Reading a Helical, Mixed-Charge Surface: A Design Review for a Three-Helix Minibinder

The target is L-2-amino-thiazoline-4-carboxylic acid hydrolase from bacteria, possibly only one domain of it. The site poses a mixed problem. Its helices present a greasy surface of leucine, isoleucine, phenylalanine and methionine, while acidic and basic side chains crowd the edges. A binder must cover the greasy part snugly and also answer charges of both signs. The starting design is an 81-residue minibinder that lays three helices and a connecting loop against this surface. Nothing here was tested at the bench: the structures are computed, and so is every effect on binding.

Target sequence: MDESKKIKLLSNILRASHFEWRRAALKTNPGQDPMELIGAFWTEVAIDTARFYARNIDPKGDVARQFADLFVGSSQAMDEDCTYTGVDEAGCHTVTHTDCPWYHWHKKEGLLAEDRPGCDRWLEKTAAEVNAALGTCIRFATDETIPDGGAVCRRRFWVEG

Starting binder sequence: NRRRDRFYRALSPRDRERLDNQLRFYRMMARTAREDYERARRDGTRPEPPFSFEALLLAAALLLSTGDASLEDIAAILFGR

A model of the two together, with the target as the first chain:
Amino acid sequence: MDESKKIKLLSNILRASHFEWRRAALKTNPGQDPMELIGAFWTEVAIDTARFYARNIDPKGDVARQFADLFVGSSQAMDEDCTYTGVDEAGCHTVTHTDCPWYHWHKKEGLLAEDRPGCDRWLEKTAAEVNAALGTCIRFATDETIPDGGAVCRRRFWVEG
Amino acid sequence: NRRRDRFYRALSPRDRERLDNQLRFYRMMARTAREDYERARRDGTRPEPPFSFEALLLAAALLLSTGDASLEDIAAILFGR
């Protein structure tokens, strides 16, 4: 099996595991709010991810650009179609997903309503943890998402202040 | 490795670049984890992985399959050994 097929297979096994754990948790605690559950999950992923990001950001450089580059890299590592798409008119670094396996997985599970909130929670917490570790003020905004009916997922990153 | 080199060269330029970026990122993840485990060992503290376990497992499996890391390196990354 070639490397590209292994990446696709393993990344999809990881995505499948998310929905299996979600189902198991909700069956175990039927009164659990699903949005609180997936928020907690993506929070834990973000805490771990932010330790990696903080170790690989030079705080003397353009930290918002470096954060955006790491977001692209980690997205590609999960076999997502994600690229850095330049600086917009406001000077913000932009990142675009033209396709995302998380969208297709949420769609087939009937859980599209969880897709954007999960991704945004992850980004919010990852940025917050990196900012705490480095004393930075990296901010982001989500301009468009595929789960909301958009053609792409598009996010902007900048330094506040 | 010669078999990996032949497969790699058969990829389109776009697919080759994508795979190169993915493998580069996995190597960065592995290096960061190893450095953190080594620091924790020197300091006598409990190591904490810098990524989700699932992401480290993916990185380890891919690096092992390409021959870029030994089983000993993978054990160090995943289990602090």
């Amino acid at each position: 099996m070639d490397e590209s097929k292994k990446i696709k297979l393993l990344s999809n096994i990881l995505r499948a595991s998310h929905f299996e754990w979600r189902r198991a948790a909700l069956k175990t605690n039927p009164g659990q709010d699903p949005m609180e559950l997936i928020g907690a999950f993506w929070t834990e992923v973000a805490i771990d991810t932010a330790r990696f990001y903080a170790r690989n950001i030079d705080p003397k450089g353009d930290v918002a650009r470096q954060f955006a580059d790491l977001f692209v890299g980690s997205s590609q590592a999960m076999d997502e179609d994600c690229t850095y798409t330049g600086v917009d008119e406001a000077g913000c670094h932009t990142v675009t997903h033209t396709d995302c396996p998380w969208y297709h997985w949420h769609k087939k599970e009937g859980l599209l309503a969880e897709d954007r909130p999960g991704c945004d929670r992850w980004l919010e917490k990852t940025a917050a943890e990196v900012n705490a570790a480095l004393g930075t003020c990296i901010r982001f905004a989500t301009d468009e998402t595929i789960p909301d009916g958009g053609a792409v997922c598009r996010r902007r990153f900048w330094v506040e202040g | 490795n010669r078999r990996r080199d032949r497969f790699y060269r058969a990829l389109s330029p776009r697919d080759r670049e994508r795979l190169d970026n993915q493998l580069r990122f996995y190597r960065m993840m592995a290096r960061t984890a190893r450095e953190d485990y080594e620091r924790a060992r020197r300091d006598g503290t409990r190591p904490e992985p810098p990524f989700s376990f699932e992401a480290l497992l993916l990185a380890a499996a891919l690096l092992l399959s390409t021959g870029d890391a030994s089983l000993e390196d993978i054990a160090a990354i995943l289990f602090g050994r």

On the target, Ile7, Leu10, Leu14, Phe52 and Ala77 supply much of the greasy surface. Asp2, Glu3, Asp79 and Asp81 bring negative charge; Lys6, Arg51 and Arg55 bring positive charge. Each step below was compared with the template, meaning the best design up to that point.

1. The first substitution put tryptophan in place of Glu48, in the binder's loop before its third helix. Predicted binding was unchanged, and the template stayed as it was. Glu48 had formed a salt bridge with the target's Arg51, whereas Trp48 only grazed that arginine. The lost charge pairing probably counted for little at this position.

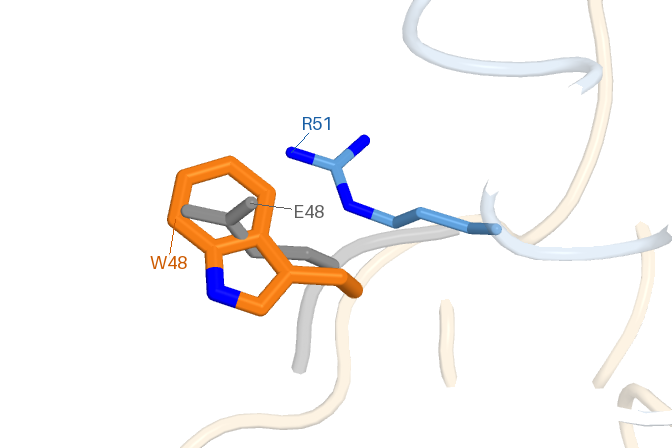
Tryptophan in place of binder Glu48, with the old side chain in gray, the new one in orange and the target's Arg51 in blue. Only one of the repeated predictions is pictured each time, with dashes for its possible hydrogen bonds; a bond that most other predictions lack is treated as absent in the text.

2. Next came lysine in place of Glu54, on the binder's third helix. The modelled interaction was neither stronger nor weaker, so the template was kept. Glu54 had rested against the target's Leu14; Lys54 left it and made only slight contact with the target's Ser17. Both side chains are long and charged, and the reversal of sign seems to have mattered little here.

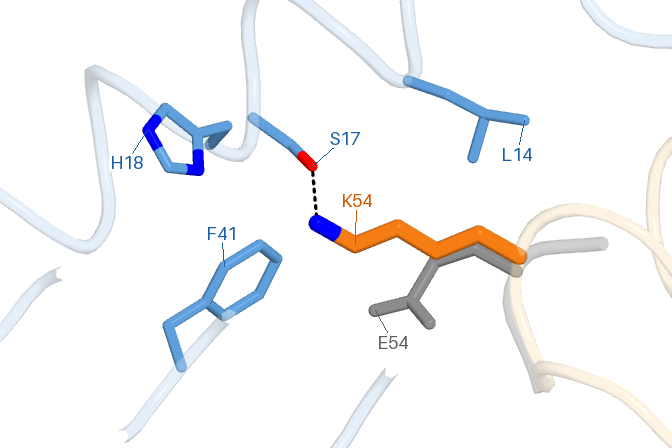
Lysine in place of binder Glu54, shown with the target's Leu14, Ser17, His18 and Phe41.

3. This step placed arginine at position 26 of the binder, in place of Tyr26 on the second helix. Predicted binding was far weaker, and the substitution was dropped. Tyr26 had packed against the target's Ile7 and Ala77, and its side chain had hydrogen-bonded to the backbone of Ala77. With Arg26 the model could not settle on a reliable placement, so no new contacts can be read. A likely reason is that a charged side chain is a poor substitute for an aromatic one against such greasy neighbours.

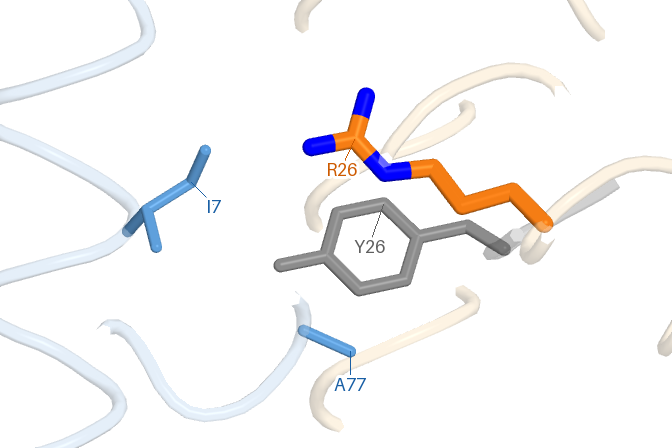
Arginine in place of binder Tyr26, shown with the target's Ile7 and Ala77.

4. Two substitutions were made together: tryptophan in place of Phe25 on the second helix, and valine in place of Leu58 on the third. The modelled interaction became far weaker, and the template did not change. Phe25 had nestled among the target's Phe52, Gly73, Ser74 and Ala77, while Leu58 had covered Leu10 and Leu14. The complex was no longer placed reliably. One side chain grew and the other shrank, so a poorer fit is plausible, but this step cannot say which change did the harm.

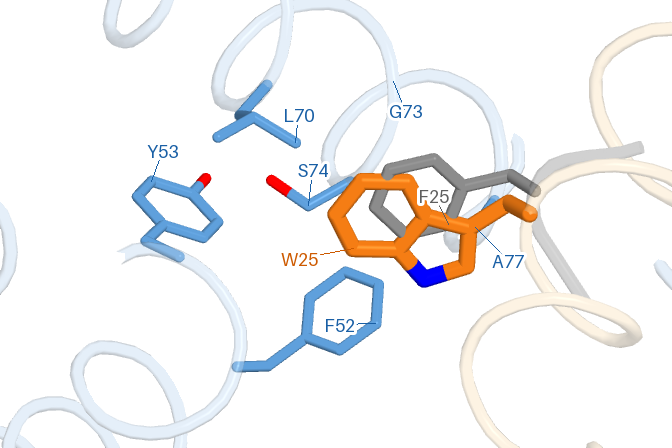
Tryptophan in place of binder Phe25, shown with the target's Phe52, Tyr53, Leu70, Gly73, Ser74 and Ala77.

5. Glutamine then took the place of Arg39, towards the end of the binder's second helix. Predicted binding held level, and the template carried on without the substitution. Arg39 had sat near the target's Arg55, two positive charges close together. Gln39 removed that clash of charge but found no lasting partner on the target. The original repulsion was probably too mild to matter much.

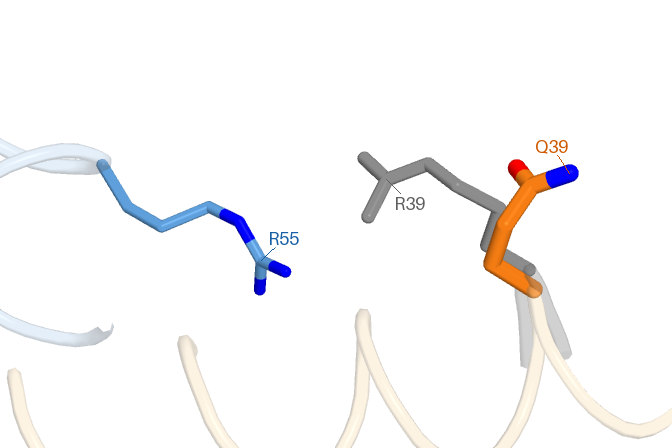
Glutamine in place of binder Arg39, shown with the target's Arg55.

6. This step changed two neighbours on the second helix, with methionine in place of Phe25 and aspartate in place of Tyr26. Predicted binding was greatly reduced, and both were discarded. The template's Phe25 filled the area around the target's Phe52, Gly73, Ser74 and Ala77, and its Tyr26 covered Ile7 and Ala77. Again the model gave no dependable arrangement. Two aromatic rings were lost at once and a negative charge was added beside greasy residues, which may explain the fall, though the two effects cannot be separated.

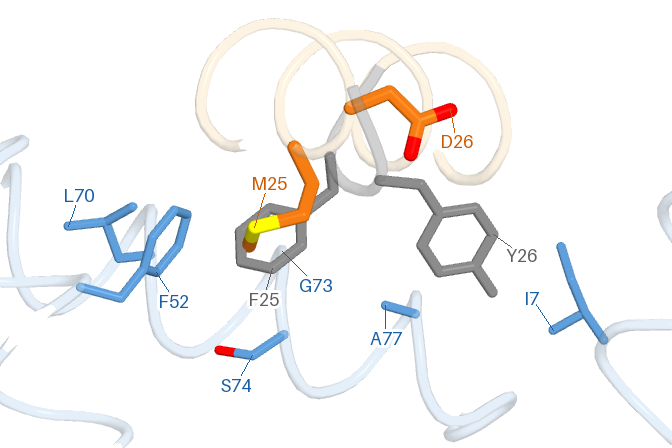
Methionine in place of binder Phe25 and aspartate in place of binder Tyr26, shown with the target's Ile7, Phe52, Leu70, Gly73, Ser74 and Ala77.

7. Two loop positions changed together: aspartate in place of Pro49 and tyrosine in place of Ser52. The modelled interaction stayed about the same, and the template was retained. The backbone of Pro49 had hydrogen-bonded to the target's Arg51, a contact that Asp49 did not keep. Ser52 had lightly touched the target's Asp48; Tyr52 touched Asp48 and Val45, just as lightly. This part of the loop probably contributes little, although opposing effects could also have cancelled.

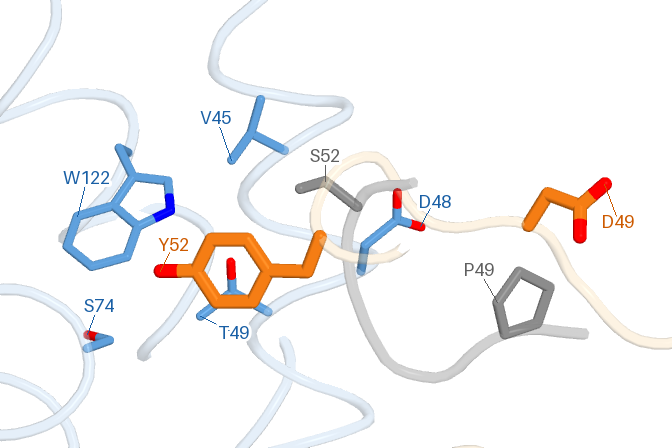
Aspartate in place of binder Pro49 and tyrosine in place of binder Ser52, shown with the target's Val45, Asp48, Thr49, Ser74 and Trp122.

8. Leucine replaced Phe25 on the second helix while glutamate replaced Ser65 on the third. Predicted binding was much weaker, and neither substitution was carried forward. Phe25 had its contacts with the target's Phe52, Gly73, Ser74 and Ala77, and Ser65 had lain against Lys6. No trustworthy placement came out of the model. Leucine is greasy but lacks the aromatic ring, a possible cause; the share owed to Glu65 remains unknown.

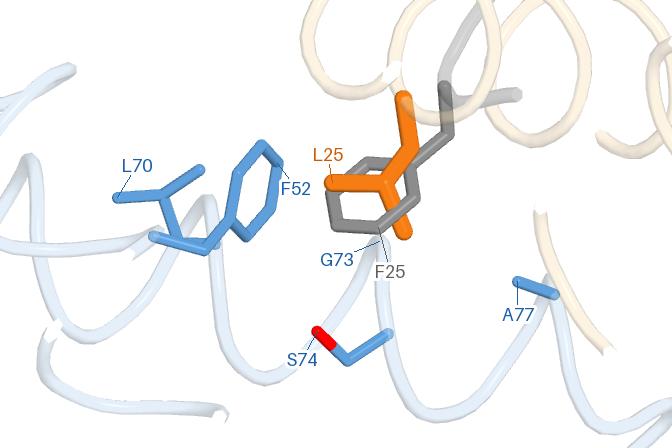
Leucine in place of binder Phe25, shown with the target's Phe52, Leu70, Gly73, Ser74 and Ala77.

9. Position 49 was revisited on its own, with lysine in place of Pro49. Predicted binding was unchanged, and proline stayed in the template. The backbone hydrogen bond to the target's Arg51 was present before and after. Since the lysine side chain added no contact of its own, the level result is unsurprising.

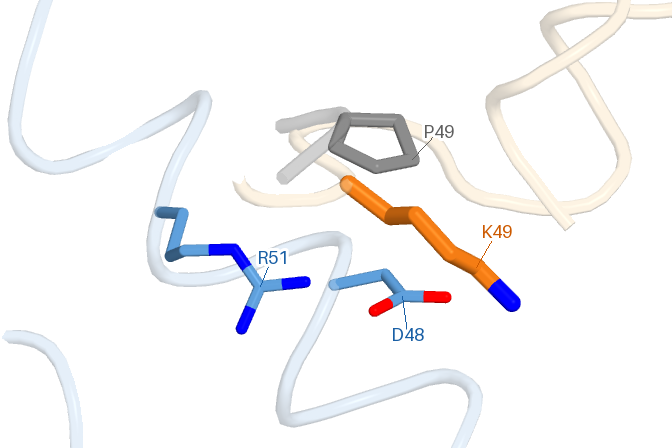
Lysine in place of binder Pro49, shown with the target's Asp48 and Arg51.

10. Arginine went into two places at once, replacing Phe7 on the first helix and Pro49 in the loop. Predicted binding was stronger, and both substitutions entered the template. Residue 7 lay against the target's Asp2 before and after, and the backbone of residue 49 kept its hydrogen bond to Arg51. A positive charge suits acidic Asp2 better than a phenyl ring does, which may account for some of the gain. The two arginines were never tried apart, however, so neither can be given the credit.

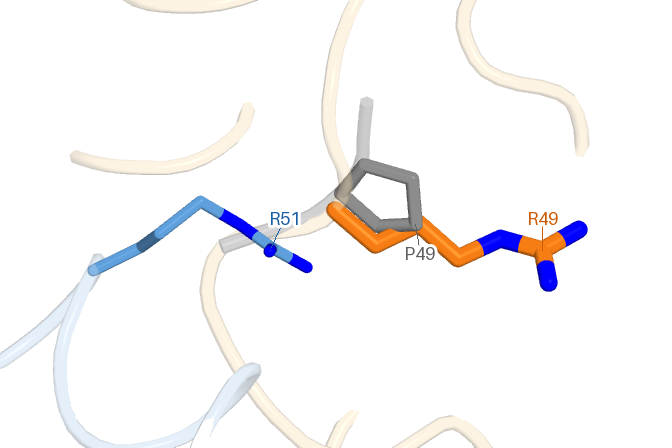
Arginine in place of binder Pro49, shown with the target's Arg51.

11. On this new template, leucine replaced Tyr26 and glutamine replaced Asp36, both on the second helix. The modelled interaction was far weaker, and the template kept its tyrosine and aspartate. Leu26 still met the target's Ala77 but lost Ile7 and the hydrogen bond to the backbone of Ala77. Gln36 stayed against Arg55, with a hydrogen bond where Asp36 had made a salt bridge. Lost polar and charged pairing may both have contributed, in proportions this step leaves open.

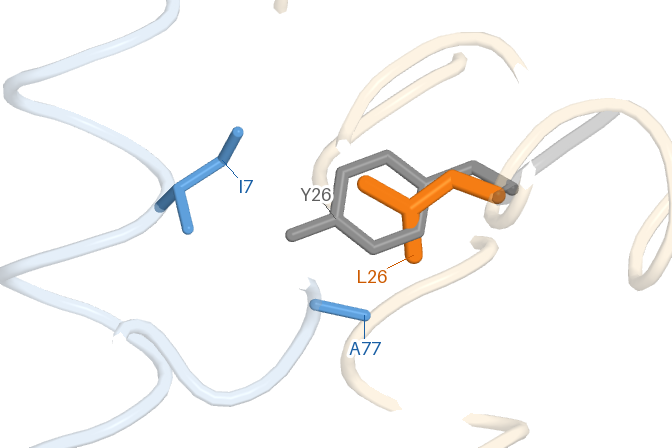
Leucine in place of binder Tyr26, shown with the target's Ile7 and Ala77.

12. Position 36 was then changed alone, with glutamate in place of Asp36. Predicted binding improved, and Glu36 joined the template. Both acids packed against the target's Arg55 and formed a salt bridge with it, so the local contacts do not account for the gain. Glutamate's extra length may let it meet the arginine more comfortably. Elsewhere, Leu58 gained the target's Ser11 and Leu62 gained Glu3, while Arg7 lost Asp2 and Glu48 lost its salt bridge with Arg51.

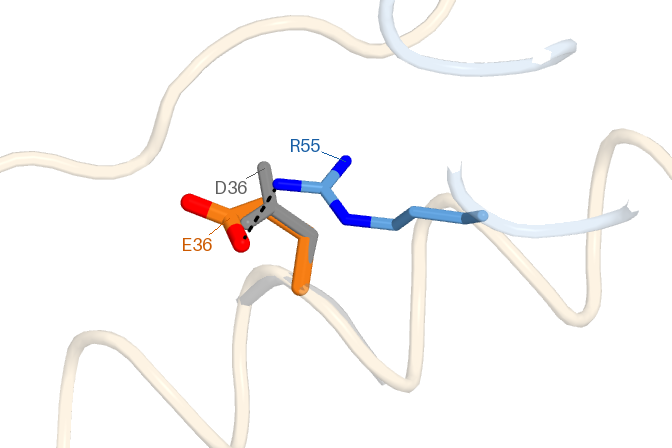
Glutamate in place of binder Asp36, shown with the target's Arg55.

13. Aspartate was tried in place of Glu54 on the third helix. Predicted binding was weaker, and glutamate remained in the template. Either residue packed against the target's Leu14, so the contact itself does not explain the loss. Aspartate is shorter and may cover the surface less well, a reading that fits the harmless result with long lysine on the earlier template. Away from the site of change, Phe51 lost a backbone hydrogen bond with the target's Asp48.

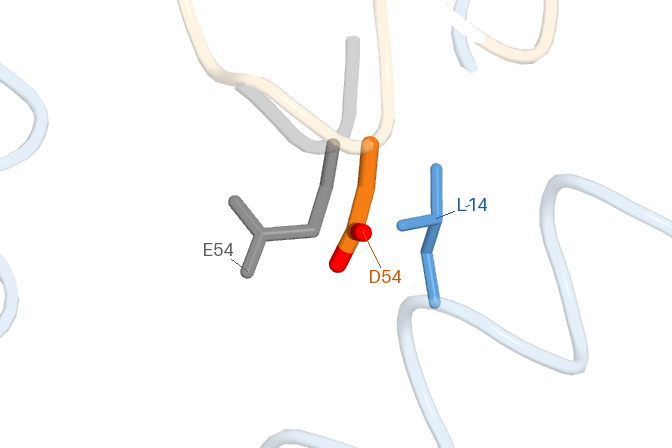
Aspartate in place of binder Glu54, shown with the target's Leu14.

14. Phenylalanine took the place of Met29, on the second helix. The modelled interaction got weaker, and the substitution was not kept. Both side chains packed against the target's Phe52, so no contact was lost at the position itself. The stiffer aromatic ring may fit less easily than flexible methionine. Nearby, Phe25 gained the target's Leu70, while Leu58 gave up Ser11.

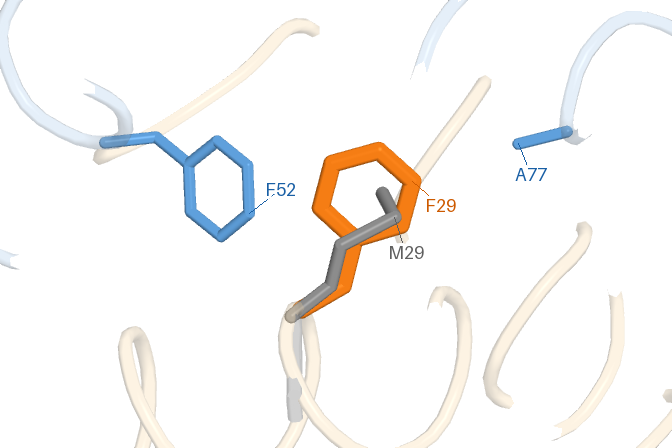
Phenylalanine in place of binder Met29, shown with the target's Phe52 and Ala77.

15. Isoleucine replaced Leu62 on the third helix. Predicted binding was stronger, and Ile62 was taken into the template. Leu62 had touched the target's Glu3 and Ile7; Ile62 kept Ile7 and exchanged Glu3 for Lys6. The two side chains are equally greasy and equal in size, so the difference probably lies in shape. Other contacts appeared as well: Arg7 with Asp2, Phe51 with Ser74, and a hydrogen bond from Ser65 to Glu3.

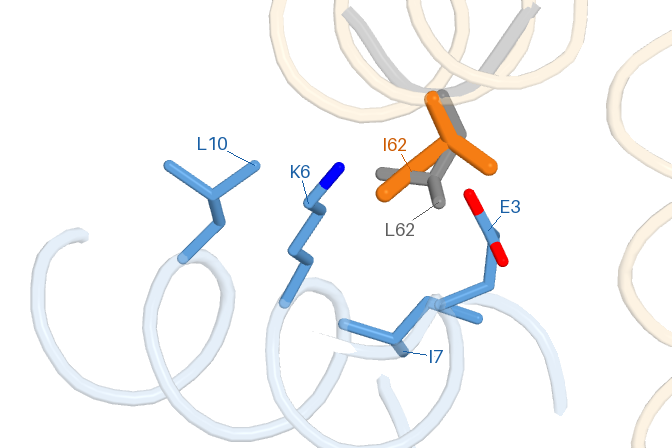
Isoleucine in place of binder Leu62, shown with the target's Glu3, Lys6, Ile7 and Leu10.

This last template is the overall best. It carries Arg7, Glu36, Arg49 and Ile62, and its predicted binding is far stronger than that of the starting design.

Final binder sequence: NRRRDRRYRALSPRDRERLDNQLRFYRMMARTAREEYERARRDGTRPERPFSFEALLLAAAILLSTGDASLEDIAAILFGR

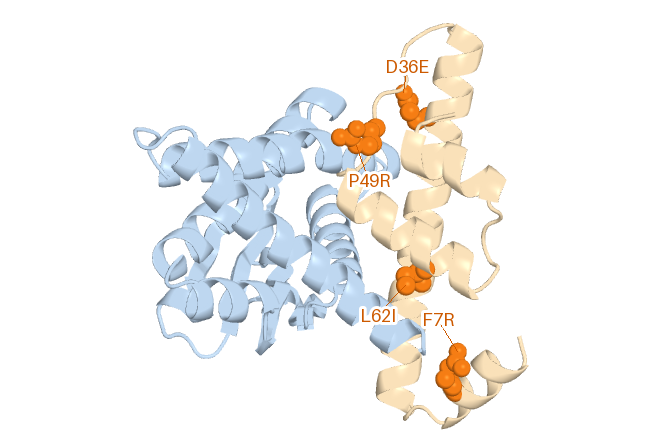
The whole final complex, with the target in pale blue, the binder in pale orange and the side chains that differ from the start as orange spheres.

What this target wants from a binder, as far as the predictions show, is a closely fitted second helix. They favor tyrosine at position 26, where its ring covers the target's Ile7 and Ala77 and its side chain bonds to the backbone of Ala77. Arginine alone was very costly there, and aspartate and leucine fell just as badly in company with other changes. Phenylalanine looks best at position 25, but tryptophan, methionine and leucine were each tried only alongside a second substitution, so that preference is less certain. At position 29, flexible methionine was favored over phenylalanine against the target's Phe52.

The third helix needs greasy side chains facing the target's Ile7, Leu10 and Leu14. Isoleucine was favored over leucine at position 62. Leucine at 58 makes good contacts, though its replacement by valine was never judged alone. At position 54 a long side chain seems wise: glutamate and lysine ranked alike, while aspartate was worse.

At the charged edges, the predictions favor an acid facing the target's Arg55, with glutamate at position 36 better than aspartate. Arginine at position 7 suits the acidic corner, where the final model pairs it with Glu3, but its benefit came jointly with Arg49. Positions 39, 48 and 52 seem more forgiving, with position 52 tested only in a pair. Arg18 and Gln22 make polar contacts around the target's Asp79 in the final model; no step tested them, so they are best left alone until one does.

The main things to avoid are a charge at position 26, casual resizing at 25, and a shortened acid at 36 or 54. A contact that survives a substitution is no guarantee either: at positions 29 and 54 the old partner was kept and predicted binding still fell.